The target was a bacterial Cu-Zn superoxide dismutase.

Target sequence: MKQFSLPLAALGAALMMAPTAALCETASVTINAISAEGVGDEIGKATISDSDKGAVIDIEVKGLSAGEHGMHIHEKGDCGPGEKDGKKVAGLAAGSHFDPAKTGKHEGPEGHGHMGDLPKLNVEGDATKASLTAPNVKVADIVGRSLMIHAGGDNYTDQPALGGGGARVACGVIKAAQ

Starting minibinder sequence: GLSPEERHAFSDFMEDMTTIMGQDFGKKKKISKKERKEFMKYYRRQAKKLKKLPKLLKSKEFKEFYKEMMRFLKKKQ

Co-folded model of the target and the binder:
């Protein structure tokens, strides 16, 4: 029976748990490889959870080249390609780095630029698991947007442009967890 | 410096150009002179769409991005 999820011992725990419950919002992401041709195979997943340190991103992916990969929230929840003056562009439907304050600056996860600037992903082998913290992000701000992984790394500046990430290689829509 | 609108437009421009350059040339060992000229022709067409933002087009940031694109194309010679 379902009605004993809160036993009498939980009365004391409830006093300790009330502040913690206010912090729990979670999103999930299915991550697919992408190209100019469109959305490809699933290559991983992420869970994004609020914490007292910001949003925690627990990510598992495969098939990325070894090295550093820029990772960002893009404004739209659509990983599809688009066309720009006769050129097909991977992930164009996702729009630009999520930047609700319209800063126009790429300053990394702890800076004062794009809210969507996340910690880079370090890939050492075929499969990667990581837990990363984005201090400027709350799950509620990013549900319905997209998580984008780039071919190159991220030096958290605009030199090279947008930290050096370049082409978009993986993407997933950020959905509220059930 | 640049206004928030100008910075946002520049950020979008940079992302599009670097994404396309990476798609077209990221896996190539060499880029021909014709390919470089065609990409830079495309680049200038996209830059002209920013003509409503003349302060951006004249900015140090915009000029440095042009140099960055040229360095990438030369690296593949």

All structures and changes in binding described here were predicted by computation, and none was confirmed by measurement.

The D24E variant of the binder was predicted to gain affinity over the starting design. In helix 1, D24 had formed a salt bridge with target K87, and E24 kept it. Glutamate carries the same charge on a side chain longer by one methylene group, so it may have met the lysine with less strain, although the contacts alone did not explain the gain. D24E was carried forward in the current lead.

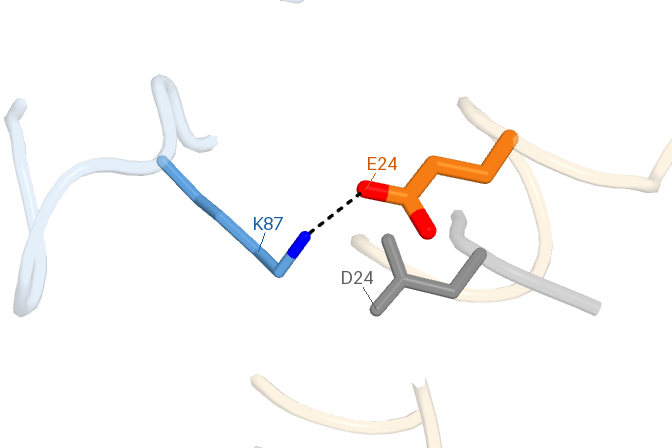
The binder mutation D24E beside target K87, with the old side chain in gray, the new one in orange and the target residue in blue. In every panel, a dashed line is a polar contact in that particular model; the text goes by what most predictions agree on, which may be fewer bonds.

The Q23Y/R45Y/E64M variant, modelled with the target, was seemingly a far weaker binder than the current lead and could not be placed reliably. Binder Q23, in helix 1, had hydrogen-bonded to the backbone of target K88 and A90. Binder R45, in helix 2, had paired with target D85, and E64, in helix 4, had rested against target P160. Tyrosine reproduces neither the amide of glutamine nor the charge of arginine, which may account for the loss, but no single mutation could be blamed.

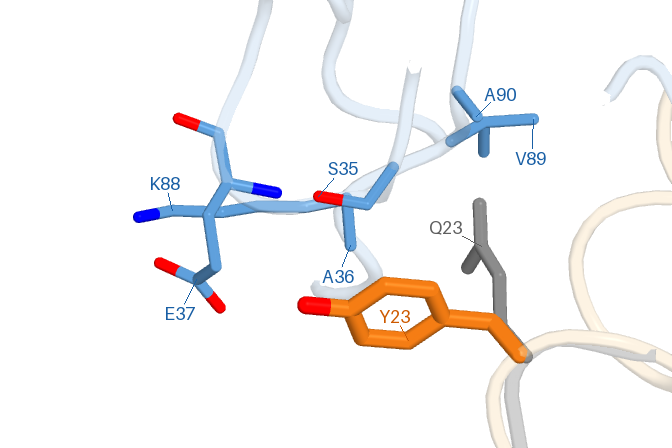
Q23Y near target A36, K88, V89 and A90, with the variant superimposed on the pose of the earlier design.

Y42K and Q46K together left the binder much weaker in the prediction, without a dependable binding mode. Both sites lay in helix 2, where Y42 had contacted target D85 and K87 and hydrogen-bonded to the backbone of target K84, while Q46 had hydrogen-bonded to D85. The lysines removed an aromatic surface and added positive charge near K84 and K87, which probably outweighed any attraction to D85.

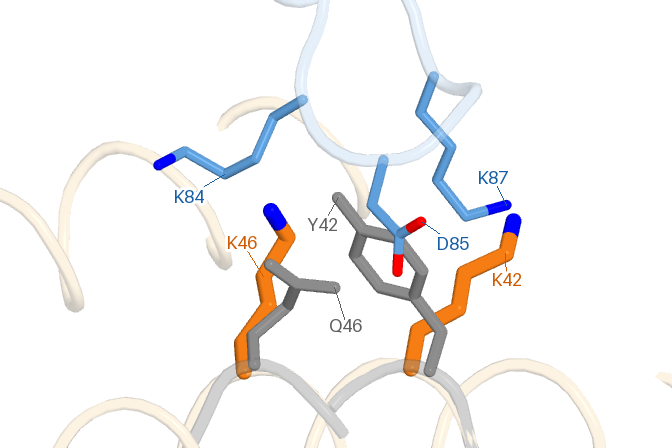
The binder mutations Y42K and Q46K near target K84, D85 and K87, with the variant overlaid on the earlier pose.

In terms of predicted binding, the R7K/I20K/R45K variant was severely impaired, and its position on the target was uncertain. In the current lead, R7 in helix 1 formed a salt bridge with target D158, R45 formed one with target D85, and I20, also in helix 1, lay against target K87 and V89. Lysine preserves the charge of arginine but not its hydrogen-bonding geometry. At position 20 it also put a charge beside a valine and another lysine, a plausible but unisolated source of the damage.

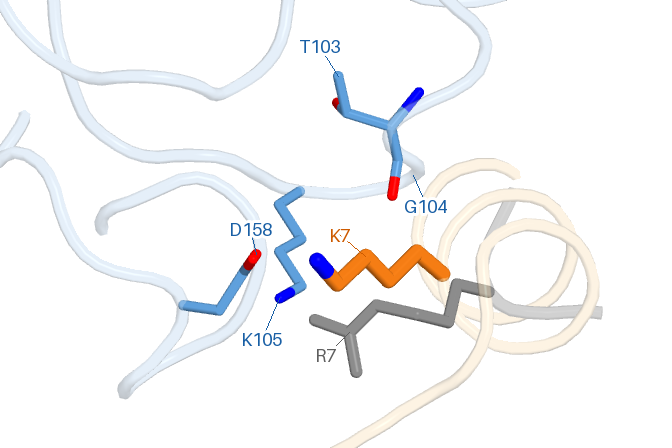
R7K near target T103, G104, K105 and D158, with the variant placed on the earlier pose.

Owing to R7V and Y42R, the modelled complex weakened greatly, and no trustworthy arrangement emerged. Valine at binder position 7 could supply neither the salt bridge to target D158 nor the side-chain hydrogen bond to the backbone of target G104. Arginine at binder position 42, like lysine before it, replaced a ring with a positive charge near target K84 and K87. Either change could have been responsible.

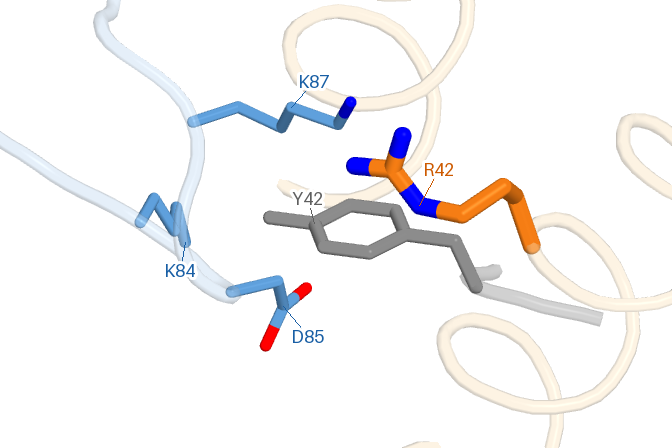
The binder mutation Y42R with target K84, D85 and K87.

The Y42F/Q46E variant was predicted to keep about the same affinity as the current lead and was not adopted. Lacking the hydroxyl, binder F42 lost the hydrogen bond to the target backbone, but its ring lay against target K84, D85 and K87. Binder E46 exchanged a hydrogen bond with D85 for a salt bridge with K84, while sitting close to the negative charge of D85. The mutations could each have been neutral, or their effects could have cancelled.

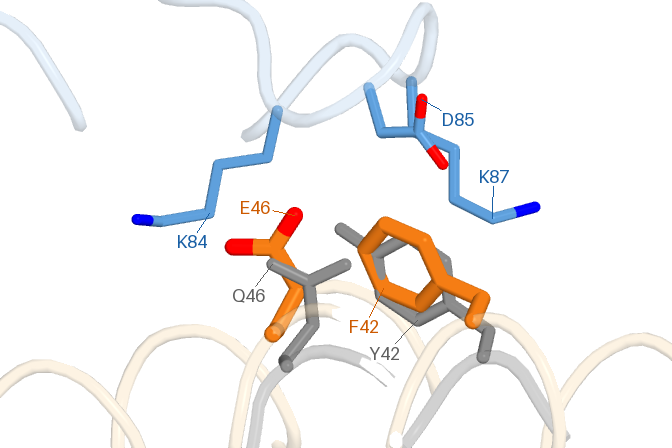
The binder mutations Y42F and Q46E beside target K84, D85 and K87.

The variant with Q46E alone, modelled in complex with the target, appeared to be a weaker binder. Binder E46 again paired with target K84 and again lay near target D85. The new salt bridge apparently did not repay the replacement of a hydrogen bond by repulsion between carboxylates. Comparison with the preceding variant suggested that Y42F had offset this cost.

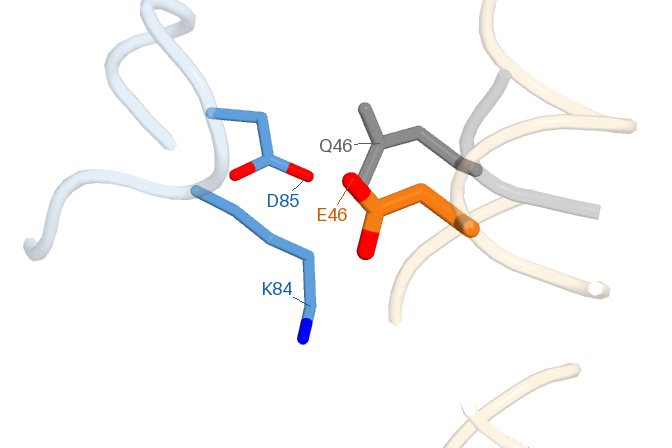
The binder mutation Q46E with target K84 and D85.

S11P, I20P and R45Q left the design a far weaker binder by computation, with no well-defined placement. In helix 1, binder S11 had touched target L162, and I20 had touched target K87 and V89. Proline lacks the backbone amide hydrogen that a helix relies on, so these substitutions probably distorted the helix bearing most of the interface. R45Q also removed a charged partner of target D85.

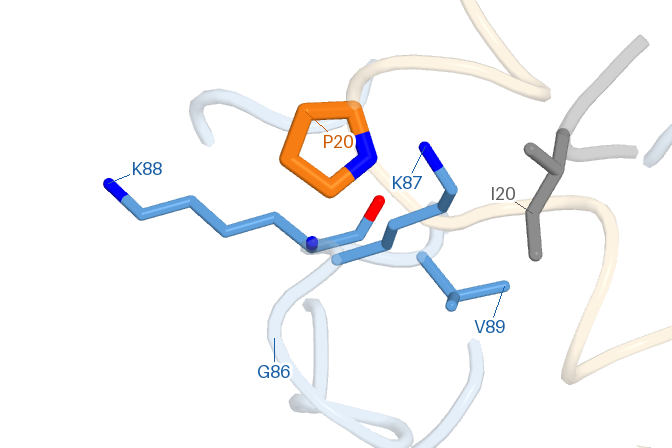
I20P near target G86, K87, K88 and V89, with the variant superimposed on the earlier pose.

Predicted binding of the T19A/Y42F variant was improved, and it became the current lead. In helix 1, T19 had contacted target V89, A90 and A167 and hydrogen-bonded to the backbone of target R168, whereas A19 touched only A167. Binder F42 again covered target K84, D85 and K87, so the design improved despite giving up hydrogen bonds at both sites. Alanine favors a helix more than threonine does, and a partly buried hydroxyl may not repay the cost of shedding its water. The earlier Q46E comparison pointed to a contribution from Y42F, but that of T19A was not isolated.

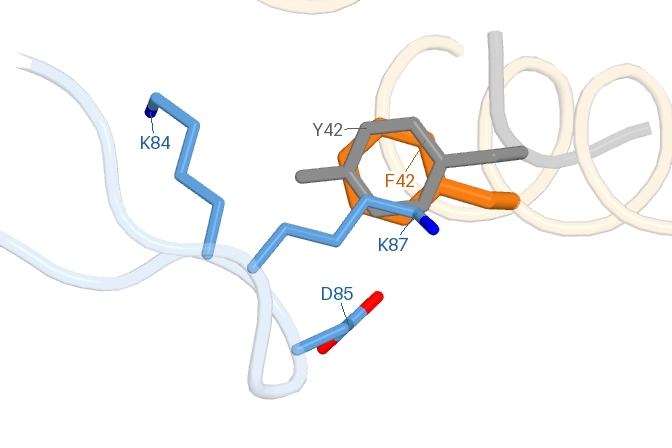
The binder mutation Y42F against target K84, D85 and K87.

With S11Q and T18A, both in helix 1, the complex was predicted to weaken. Binder Q11 retained the contact with target L162 and added hydrogen bonds to target D158 and the backbone of G104. Binder position 18 only grazed target G166, whether as threonine or alanine. These contacts did not explain the loss, and additional hydrogen bonds were evidently no guarantee of a better design.

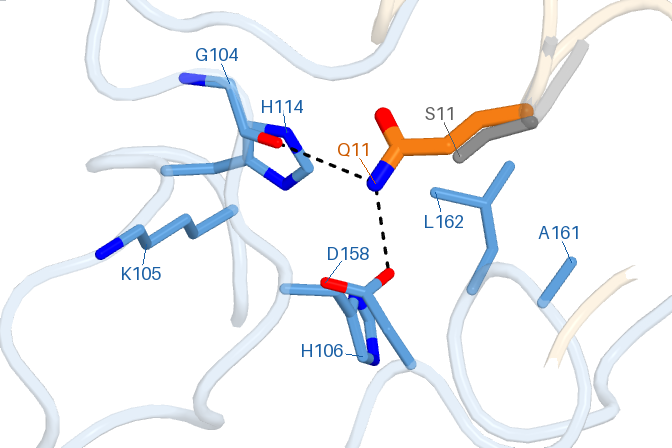
The binder mutation S11Q among target residues including G104, H114, D158 and L162.

The Q46E variant, this time made in the lead containing A19 and F42, was predicted to lose affinity. Binder E46 formed its salt bridge with target K84 but gave up the hydrogen bond to target D85, and the salt bridge between binder K49 and D85 disappeared as well. The same outcome in two backgrounds suggested that a neutral amide suited this spot, with its adjacent opposite charges, better than a carboxylate did.

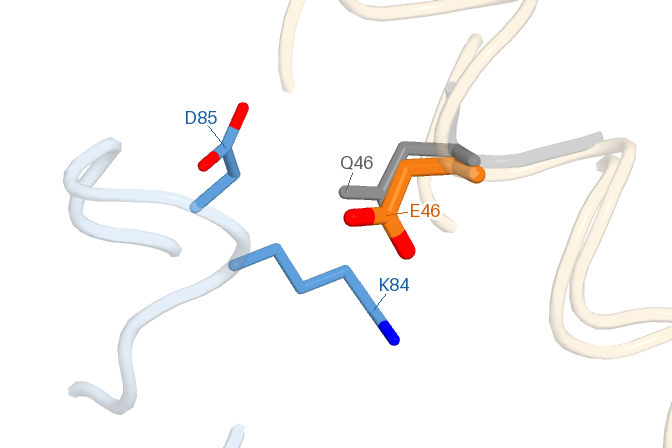
The binder mutation Q46E next to target K84 and D85.

The D12H/M14F variant, modelled on the target, seemed a much weaker binder. In helix 1, H12 kept the hydrogen bond that D12 had made to target S96, but F14 scarcely reached target A161, against which M14 had packed. The binder shifted, and its P4 and H8 lost contact with target K102 and D99, respectively. A rigid ring may have fitted the loop around A161 less well than flexible methionine, although D12H could also have contributed.

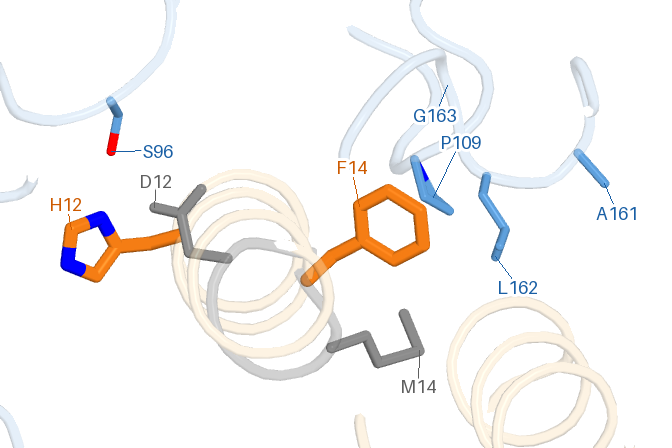
The binder mutations M14F and D12H with target S96, A161 and L162.

D12L left the design an about equally good binder in the prediction and was not retained. Binder L12 rested against target S96 in place of the hydrogen bond. The binder again moved, losing the interaction of its H8 with target D99 while bringing F65 and E68 of helix 4 against target A161 and P160, respectively. The hydrogen bond to S96 therefore seemed dispensable, or at least replaceable by contacts elsewhere.

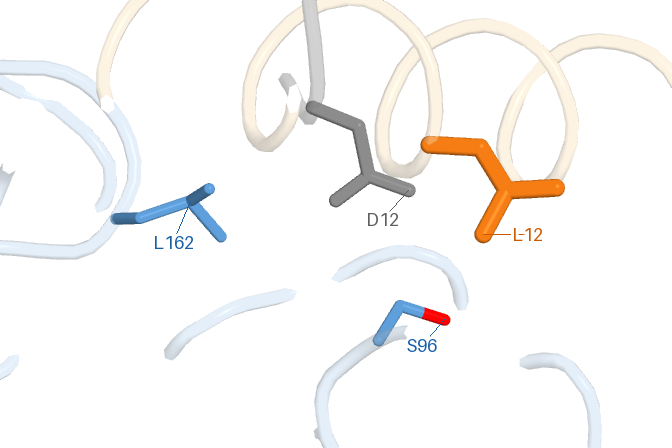
The binder mutation D12L with target S96 and L162.

Computed binding of the P4H variant was strongly impaired. Near the start of helix 1, H4 contacted target K102 as P4 had, but the pose changed. Binder S11, M14 and E15 lost contact with target L162, A161 and G166, respectively, although E15 gained a hydrogen bond to target H97. The compact, rigid proline may have helped to seat the helix in a way that the larger histidine could not.

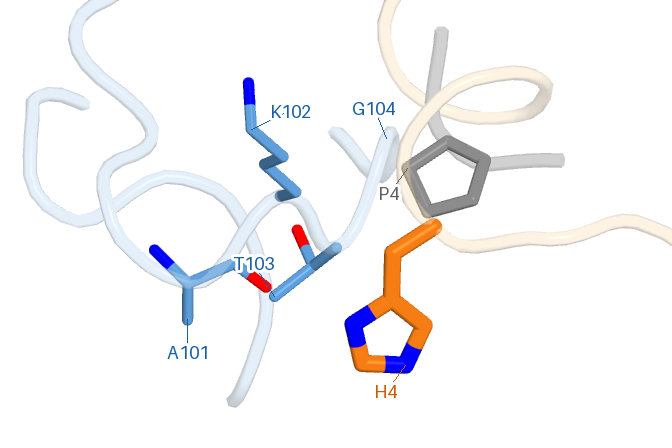
The binder mutation P4H beside target A101, K102, T103 and G104.

Owing to H8M, M14K and I31V, the modelled complex strengthened, and all three mutations were kept. In helix 1, H8 had hydrogen-bonded to target D99 and touched target H114, whereas M8 lay against D99 and K102. Binder S11 now hydrogen-bonded to H114. Binder K14 preserved the contact with target A161, reached L162 and formed a salt bridge with D158. Lysine plausibly suited this site because its flexible hydrocarbon stem could pack while its charged tip met the aspartate. Binder position 31, in a loop, made no consistent target contact before or after, and the individual contributions remained unresolved.

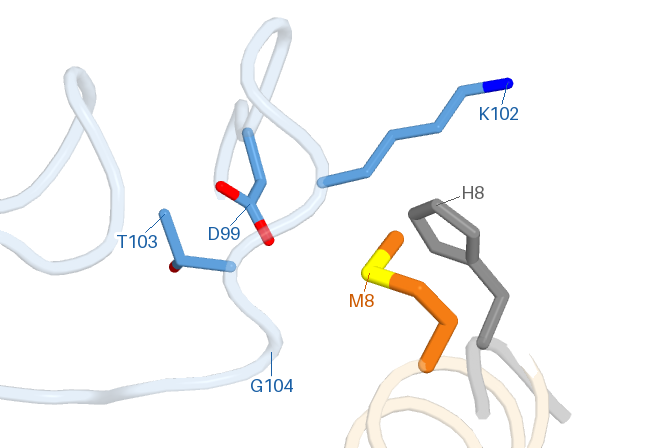
H8M near target D99, K102, T103 and G104, with the previous binder superimposed on the new pose.

This variant was the best design overall. It carried H8M, M14K, T19A, D24E, I31V and Y42F, had a confidently modelled interface, and was predicted to bind far better than the starting design.

Final minibinder sequence: GLSPEERMAFSDFKEDMTAIMGQEFGKKKKVSKKERKEFMKFYRRQAKKLKKLPKLLKSKEFKEFYKEMMRFLKKKQ

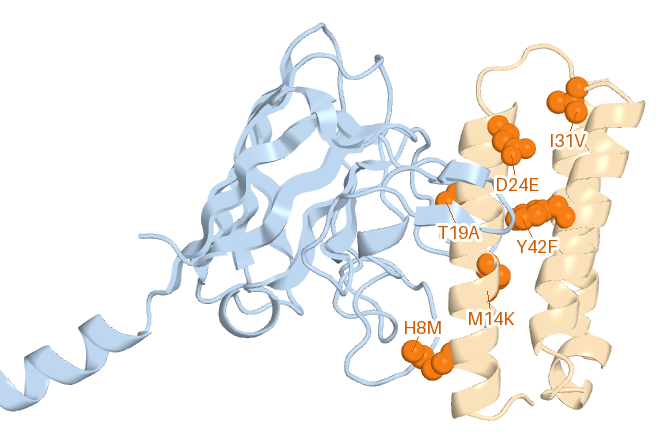
The whole final complex, with the target in pale blue, the binder in pale orange and the side chains that differ from the start as orange spheres.

Taken together, the predictions favored a binder whose helix 1 carried most of the interface and matched the target's charges locally. Acidic side chains at binder positions 15, 16 and 24 met target R168, K84 and K87, respectively, with glutamate preferred to aspartate at 24, while lysine at 14 met target D158. Nonpolar binder I20 lay against target V89, and binder R7 and Q23 hydrogen-bonded to the target backbone. Methionine at 8 and alanine at 19 belonged to favorable combinations, and position 12 tolerated leucine. Binder E15 and D16 were never varied, nor were F65 and E68, which contacted target A161 from helix 4, so their roles were inferred from the models alone.

In helix 2, the predictions favored an aromatic ring at position 42, preferably phenylalanine, against target K84, D85 and K87, together with a neutral glutamine at 46. Basic residues at 45 and 49 paired with target D85. The clearest mutations to avoid were Q46E and P4H, each predicted to weaken binding on its own. The predictions also disfavored combinations that put proline within helix 1, a positive charge at 20 or 42, or an aromatic ring at 14 or 23, and every combination that replaced binder R7 or R45.